The binder covers a largely acidic helical surface of its target, an AlpA family phage regulatory protein from Pseudomonadota, along with part of a proline-rich loop. It is a nanobody, with three binding loops (CDR1 to CDR3) on a supporting framework. All structures and outcomes here are computed predictions, untested by experiment.

Target sequence: MQTAPQSSEQSNSPPIPIKALRIKDVLEKTGLSRTHTYRLIERGDHPKPIQLSERVFLWDEADIDEWLIAKFKEAR

Starting binder: QVQLVESGGGLVQAGGSLRLSCAASGFTSDVLEMYWYRQAPGKEREWVAAIYGRTKKLRYADSVKGRFTISRDNAKNTVYLQMNSLKPEDTAVYYCNVVTRTRSGTPEEYWGQGTQVTVSA

Predicted structure:
């Protein structure tokens, strides 16, 4: 009896995998300082993280990419 | 294969209105951003309006703020630009621009062929 080829295909996978970033990764990608990044977040001008725990914050890389690409496109 | 098709351009008198459409098809990736750009003869292409795919934020260039409105119909995979109070300086070819994410997370960018808008004095 033939079964679905589970080992070779991901028919139920989302099209784009999620990549979580820590603050260090965000700063490396954007080129901004930690202080400036949090200042922008307070003003609503930068993607907000989710909070996993008291001291652990994560960003979705796609949100960072959307924001950063827009900054460059809208500047010129 | 990805296709962007603009429509709705034409000739209109100053003070008039037009609505541009950008029908998008063939995407297998998530859309990050959709833009309208324009290019007048002898000038560089410039952004006009944007709608972000994730945050849903709307952005406008200062020269069109208050006069143009960008919107999206997700069911039709179509982006619109409502242009009111048109001025002769709005005369340009208008381009639809879409940024997507591939399955690997790499952004990719697509452009339409453009639609002419001419605003007579």
């Amino acid at each position: 009896m033939q079964t679905a080829p589970q080992s070779s295909e991901q028919s139920n996978s989302p099209p784009i995998p999620i990549k979580a970033l820590r603050i260090k990764d965000v700063l490396e990608k954007t080129g901004l300082s930690r202080t400036h990044t949090y200042r922008l977040i307070e003003r609503g001008d930068h993607p907000k993280p989710i909070q996993l725990s008291e001291r652990v914050f994560l960003w979705d890389e796609a949100d960072i990419d959307e924001w950063l690409i827009a900054k460059f496109k809208e500047a010129r | 294969q990805v296709q962007l098709v603009e429509s709705g351009g034409g000739l209109v008198q100053a003070g008039g209105s037009l609505r541009l459409s950008c029908a998008a098809s063939g995407f297998t990736s998530d859309v990050l951003e959709m833009y309208w750009y324009r290019q007048a003869p002898g000038k560089e292409r410039e952004w006009v309006a944007a709608i972000y795919g994730r945050t849903k934020k709307l952005r406008y260039a200062d020269s069109v703020k208050g006069r143009f409105t960008i919107s999206r119909d997700n069911a039709k995979n179509t982006v619109y630009l409502q242009m009111n109070s048109l001025k002769p300086e709005d005369t340009a070819v208008y381009y639809c621009n879409v940024v997507t994410r591939t399955r690997s997370g790499t952004p990719e960018e697509y452009w339409g062929q453009g639609t002419q808008v001419t605003v007579s004095a």

Residues are numbered sequentially along each chain, not by an antibody scheme. Each trial alters the running best, initially the starting binder, and only improvements carry forward.

Trial 1. Binder D30, in CDR1, rests against target I16. How does D to E at position 30 affect predicted binding?

Result: It is essentially unchanged, so D30 stays. The longer acid still meets target I16, and a new contact between binder L32 and target D65 brings no clear benefit.

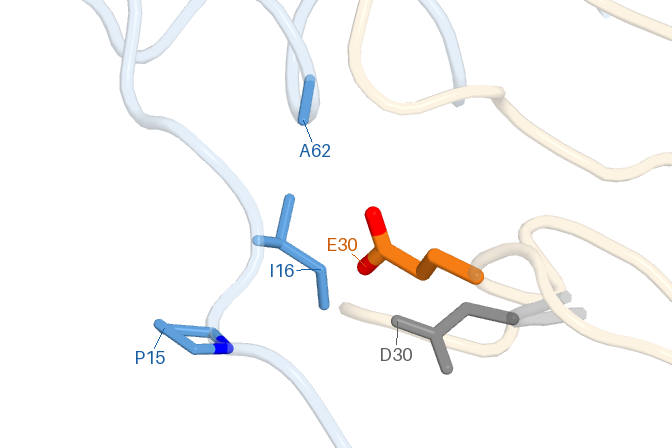
D to E at position 30 near target P15, I16 and A62, with the old side chain gray, the new one orange and target residues blue. Dashes in these pictures mark polar contacts in a single prediction; the text goes by what most predictions agree on, which may be fewer bonds.

Trial 2. In the binder's CDR3, V99 touches target I69 and K73, R103 hydrogen-bonds to the backbone of target P15, and E109 forms a salt bridge with target K73. Is combining V to Y at position 99, R to M at position 103 and E to W at position 109 neutral for binding?

Result: No, it is predicted to be severely detrimental. No reliable bound arrangement emerges. Added bulk and a lost charge pair at target K73 may contribute, but no substitution can be singled out.

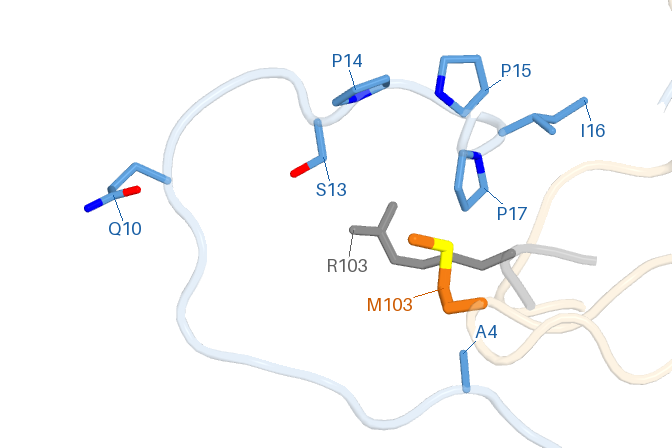
R to M at position 103, near target P14, P15, I16 and P17.

Trial 3. Binder P107, in CDR3, lies against target I69. Does P to I at position 107 reduce binding?

Result: No, predicted binding increases, and I107 joins the running best. It still touches I69, while binder L32 and R101 gain contacts with target D65. Isoleucine may fit this hydrophobic spot better, or removing proline may let the loop settle.

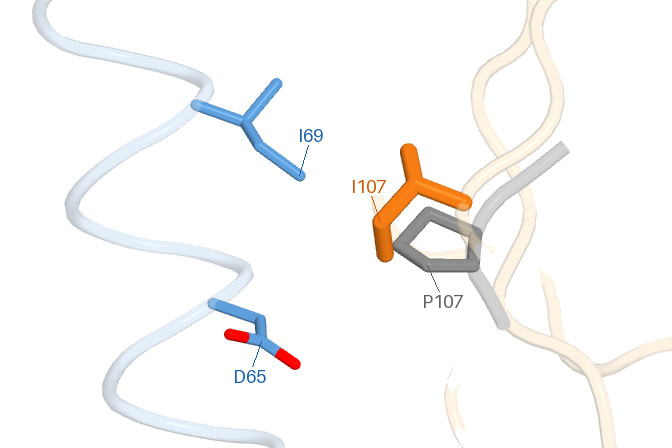
P to I at position 107, beside target D65 and I69.

Trial 4. Binder Y52, in CDR2, contacts target E66 and A70 and hydrogen-bonds to E74. Does Y to H at position 52 give a worse binder than the running best?

Result: Yes, worse in the prediction. Histidine keeps the A70 and E74 interactions but loses E66. Binder E33 also loses target I69 and A70 and sits close to E66 and E74, suggesting repulsion between acids.

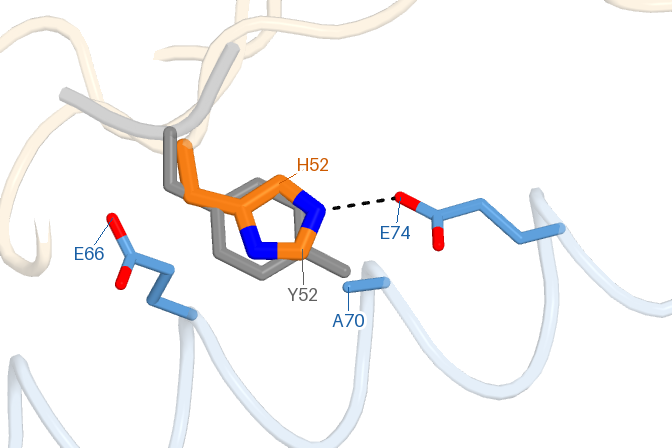
Y to H at position 52, with target E66, A70 and E74.

Trial 5. Binder E33, in CDR1, lies against target E66, I69 and A70 and hydrogen-bonds to the A70 backbone. Does E to L at position 33 enhance affinity?

Result: Yes, predicted affinity is enhanced, and L33 carries forward. Leucine touches the same residues without the hydrogen bond, while binder V99 loses target I69. It probably suits the nonpolar patch while removing a negative charge from acidic surroundings.

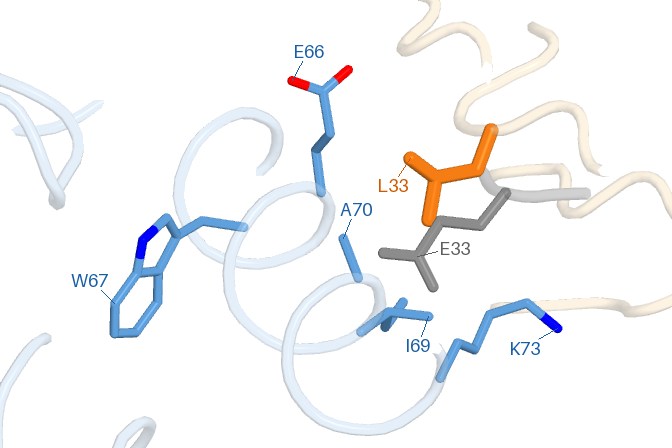
E to L at position 33, facing target E66, I69 and A70.

Trial 6. Binder D30 now only grazes target I16. With D to E at position 30, would the binder hold on more firmly?

Result: No, it is expected to hold about as firmly, and D30 remains. Glutamate makes no lasting target contact, suggesting that this position is peripheral.

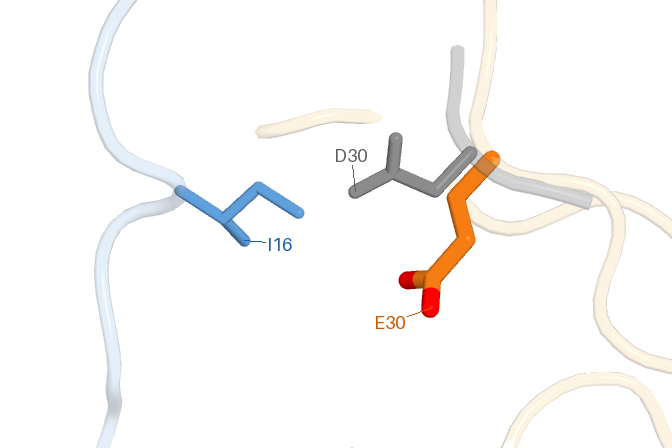
D to E at position 30, with target I16.

Trial 7. Binder R54, in CDR2, forms salt bridges with target D60 and D63, touches A62, D63 and E66, and hydrogen-bonds through its backbone to E66. What does R to Y at position 54 do to binding?

Result: Predicted binding is impaired. Tyrosine retains only the A62 contact and the backbone bond. Binder T55 now presses against target E66, but this apparently cannot replace the salt bridges.

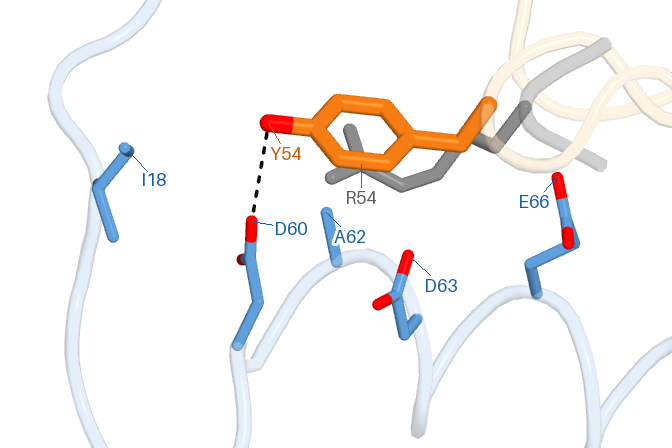
R to Y at position 54, near target D60, A62, D63 and E66.

Trial 8. Binder Y35, in CDR1, rests on target K73 and E74 and hydrogen-bonds to E74. Is Y to I at position 35 neutral?

Result: No, it is highly detrimental to computed binding. Isoleucine touches only K73. Binder Y37 loses its hold on target K73, binder L33 loses target E66, and binder R59 approaches the like charge of target K71. The tyrosine seems to support neighbouring contacts as well as its own.

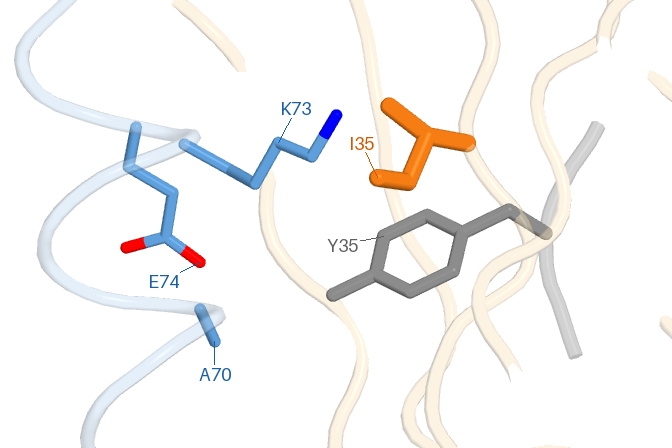
Y to I at position 35, with target A70, K73 and E74.

Trial 9. Binder R101, in CDR3, now forms salt bridges with target E61 and D65 and touches A62. Does R to K at position 101 reduce binding?

Result: No, predicted binding holds, and R101 stays. Lysine makes the same contacts, so positive charge may matter more here than shape.

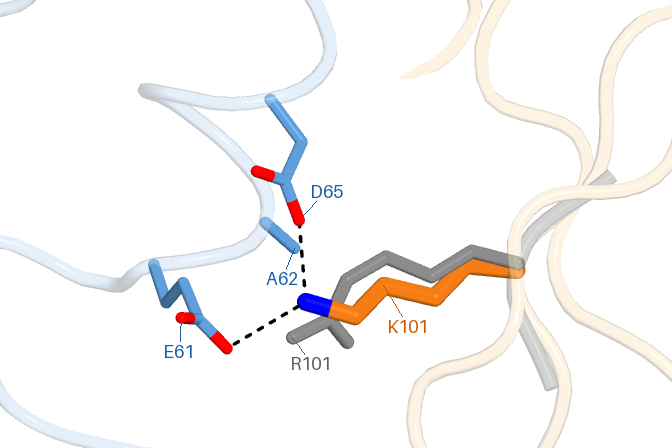
R to K at position 101, beside target E61, A62 and D65.

Trial 10. Binder L33 sits against target E66, I69 and A70. Does the variant with L to M at position 33 bind worse than the running best?

Result: Yes, it is predicted to bind worse. Methionine touches the same residues, though binder framework residue W47 loses its hydrogen bond to the backbone of target E74. The local contacts do not explain the decline; perhaps branched leucine seats the binder better.

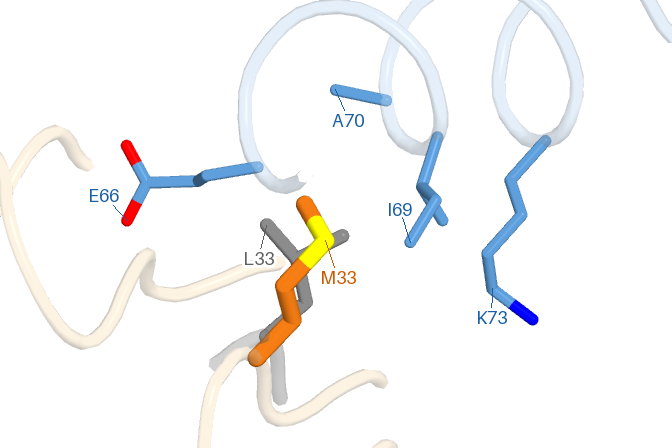
L to M at position 33, facing target E66, I69 and A70.

Trial 11. Binder F27, in CDR1, has no stable target contact. Binder Y35 engages target K73 and E74, and binder R59, in CDR2, forms a salt bridge with E74. Do F to I at position 27, Y to W at position 35 and R to Y at position 59 together enhance affinity?

Result: No, predicted affinity is greatly diminished, and the binder cannot be placed with confidence. Disrupted bonding to target E74 is a plausible cause, though the individual effects are unknown.

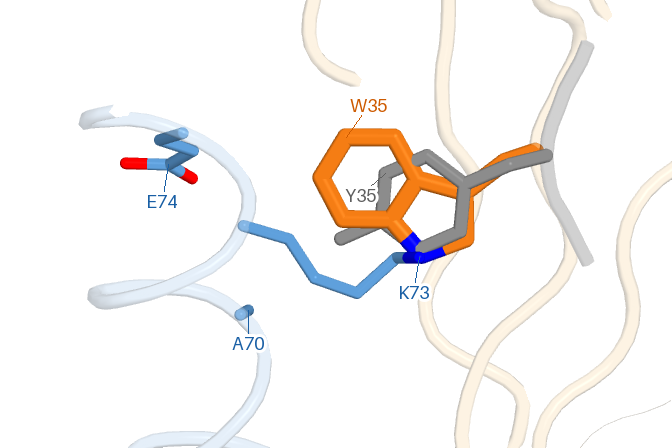
Y to W at position 35, with target A70, K73 and E74.

Trial 12. Binder Y35 holds target K73 and E74, binder G53 in CDR2 bonds through its backbone to target E66, and binder R103 now touches target P14 and P17. Would Y to I at position 35, G to A at position 53 and R to F at position 103 give a firmer hold?

Result: No, the modelled hold is less firm. Binder I35 keeps only target K73, A53 preserves the backbone bond, and F103 keeps only target P17. Binder Y37 again loses target K73, and binder R59 nears target K71. The setback is smaller than with I35 alone, perhaps because binder Y52 gains target W67 and binder T55 replaces R54 in packing against target D63.

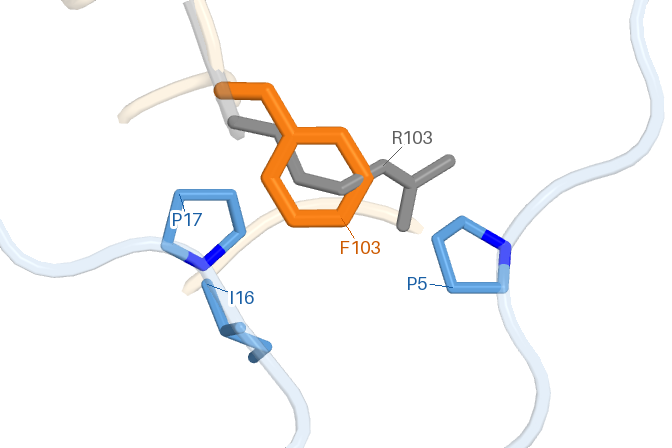
R to F at position 103 near target P5, I16 and P17, with the old binder overlaid on the new pose.

Trial 13. Binder Y52 touches target E66 and A70 and hydrogen-bonds to E74. How does binding fare with Y to L at position 52?

Result: It is predicted to be impaired. Leucine retains only the E66 contact. It cannot hydrogen-bond through its side chain, so a polar ring probably suits this site better.

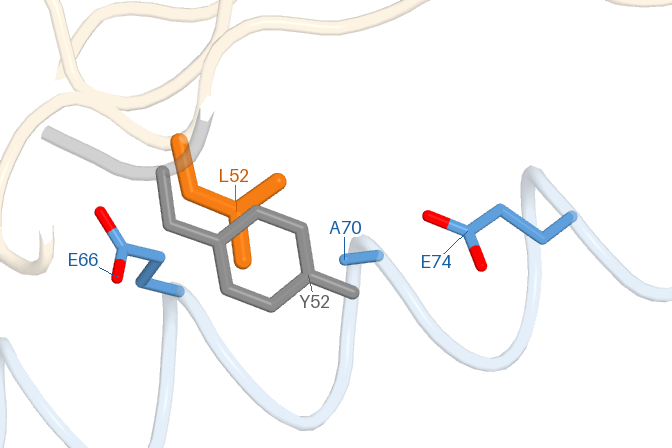
Y to L at position 52, with target E66, A70 and E74.

Trial 14. Binder R54 pairs with target D60 and D63 and lies along A62 and E66. Is R to G at position 54 neutral for binding?

Result: No, it is predicted to be detrimental. Only the backbone bond to E66 survives, while binder R101 gains packing against target E61. Both tyrosine and glycine fall short, which points to the value of arginine's charge and reach.

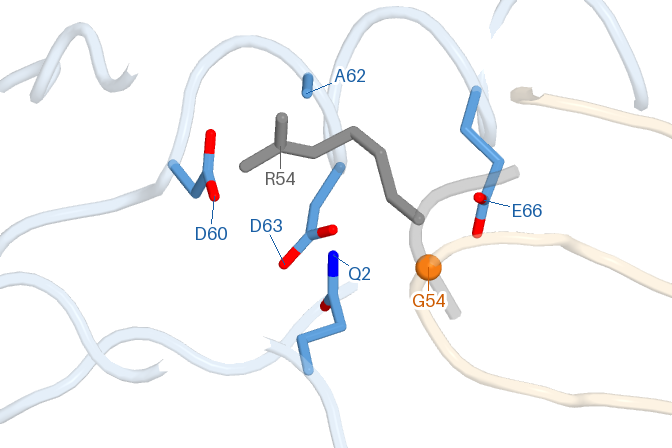
R to G at position 54, near target D60, A62, D63 and E66.

Trial 15. Binder V31, in CDR1, makes no persistent target contact. Binder Y52 engages target E66, A70 and E74, and binder T55, in CDR2, hydrogen-bonds to E66. Do V to P at position 31, Y to H at position 52 and T to A at position 55 reduce binding?

Result: No, they increase predicted binding, and all three carry forward. The binder shifts: H52 touches target A70 and hydrogen-bonds to E74, A55 bonds through its backbone to target E66, and P31 has no steady partner. Binder V99 regains target I69, while binder L32 leaves target D65. Histidine may be tolerated now because binder position 33 is no longer acidic, but no single substitution can take the credit.

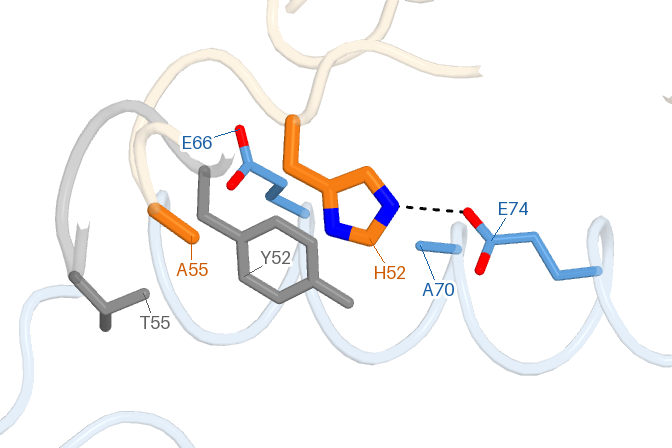
Y to H at position 52 and T to A at position 55, with target E66, A70 and E74.

Trial 16. Binder Y35 contacts target K73 and E74, binder R59 pairs with E74, and binder R103 touches target P14. Do Y to W at position 35, R to Y at position 59 and R to Y at position 103 make binding worse?

Result: Yes, predicted binding is far worse, with no dependable pose to inspect. The substitutions at 35 and 59 also appear in trial 11, casting suspicion on that pair without separating them.

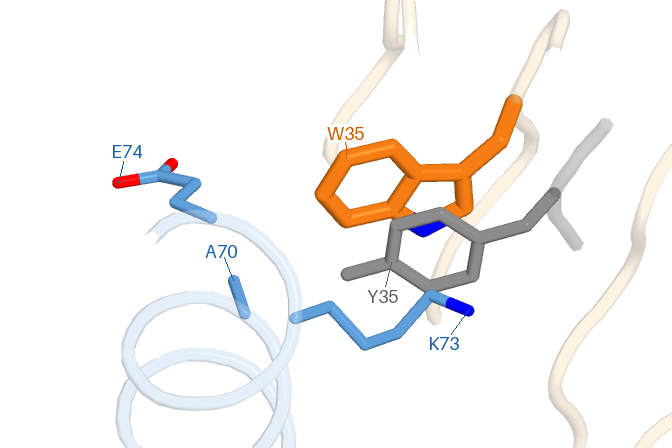
Y to W at position 35, beside target A70, K73 and E74.

The best design overall comes from trial 15 and carries P31, L33, H52, A55 and I107. It has a confidently modelled interface and is predicted to bind far better than the start.

Final binder: QVQLVESGGGLVQAGGSLRLSCAASGFTSDPLLMYWYRQAPGKEREWVAAIHGRAKKLRYADSVKGRFTISRDNAKNTVYLQMNSLKPEDTAVYYCNVVTRTRSGTIEEYWGQGTQVTVSA

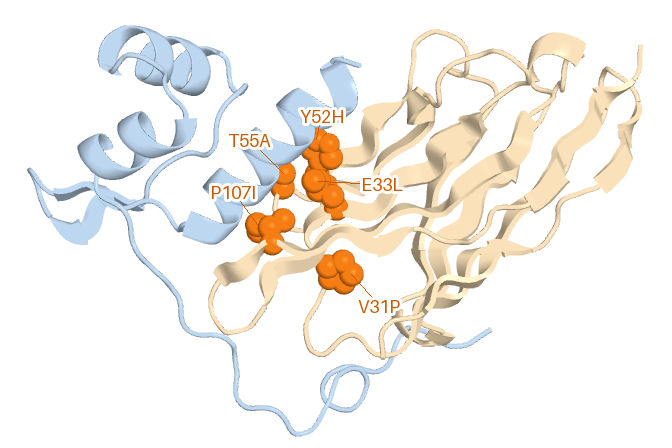
The final complex, with the target pale blue, the binder pale orange and side chains that differ from the start as orange spheres.

For this target, the predictions favor a binder with a hydrophobic centre and polar partners around it. Binder L33, V99 and I107 cover target I69. Binder R54 supplies positive charge to target D60 and D63, and either arginine or lysine at 101 serves target E61 and D65. Target K73 and E74 are held by binder Y35, supported by Y37, W47, R59, N97 and E109. Binder position 52 appears to need a hydrogen-bonding ring, with histidine favored only in the combination that includes P31, L33 and A55.

The predictions argue against glutamate or methionine at binder position 33, isoleucine at 35, leucine at 52 and losing the charge at 54. They also disfavor the tested combinations that put bulky aromatics in place of the charged partners of target K73 and E74.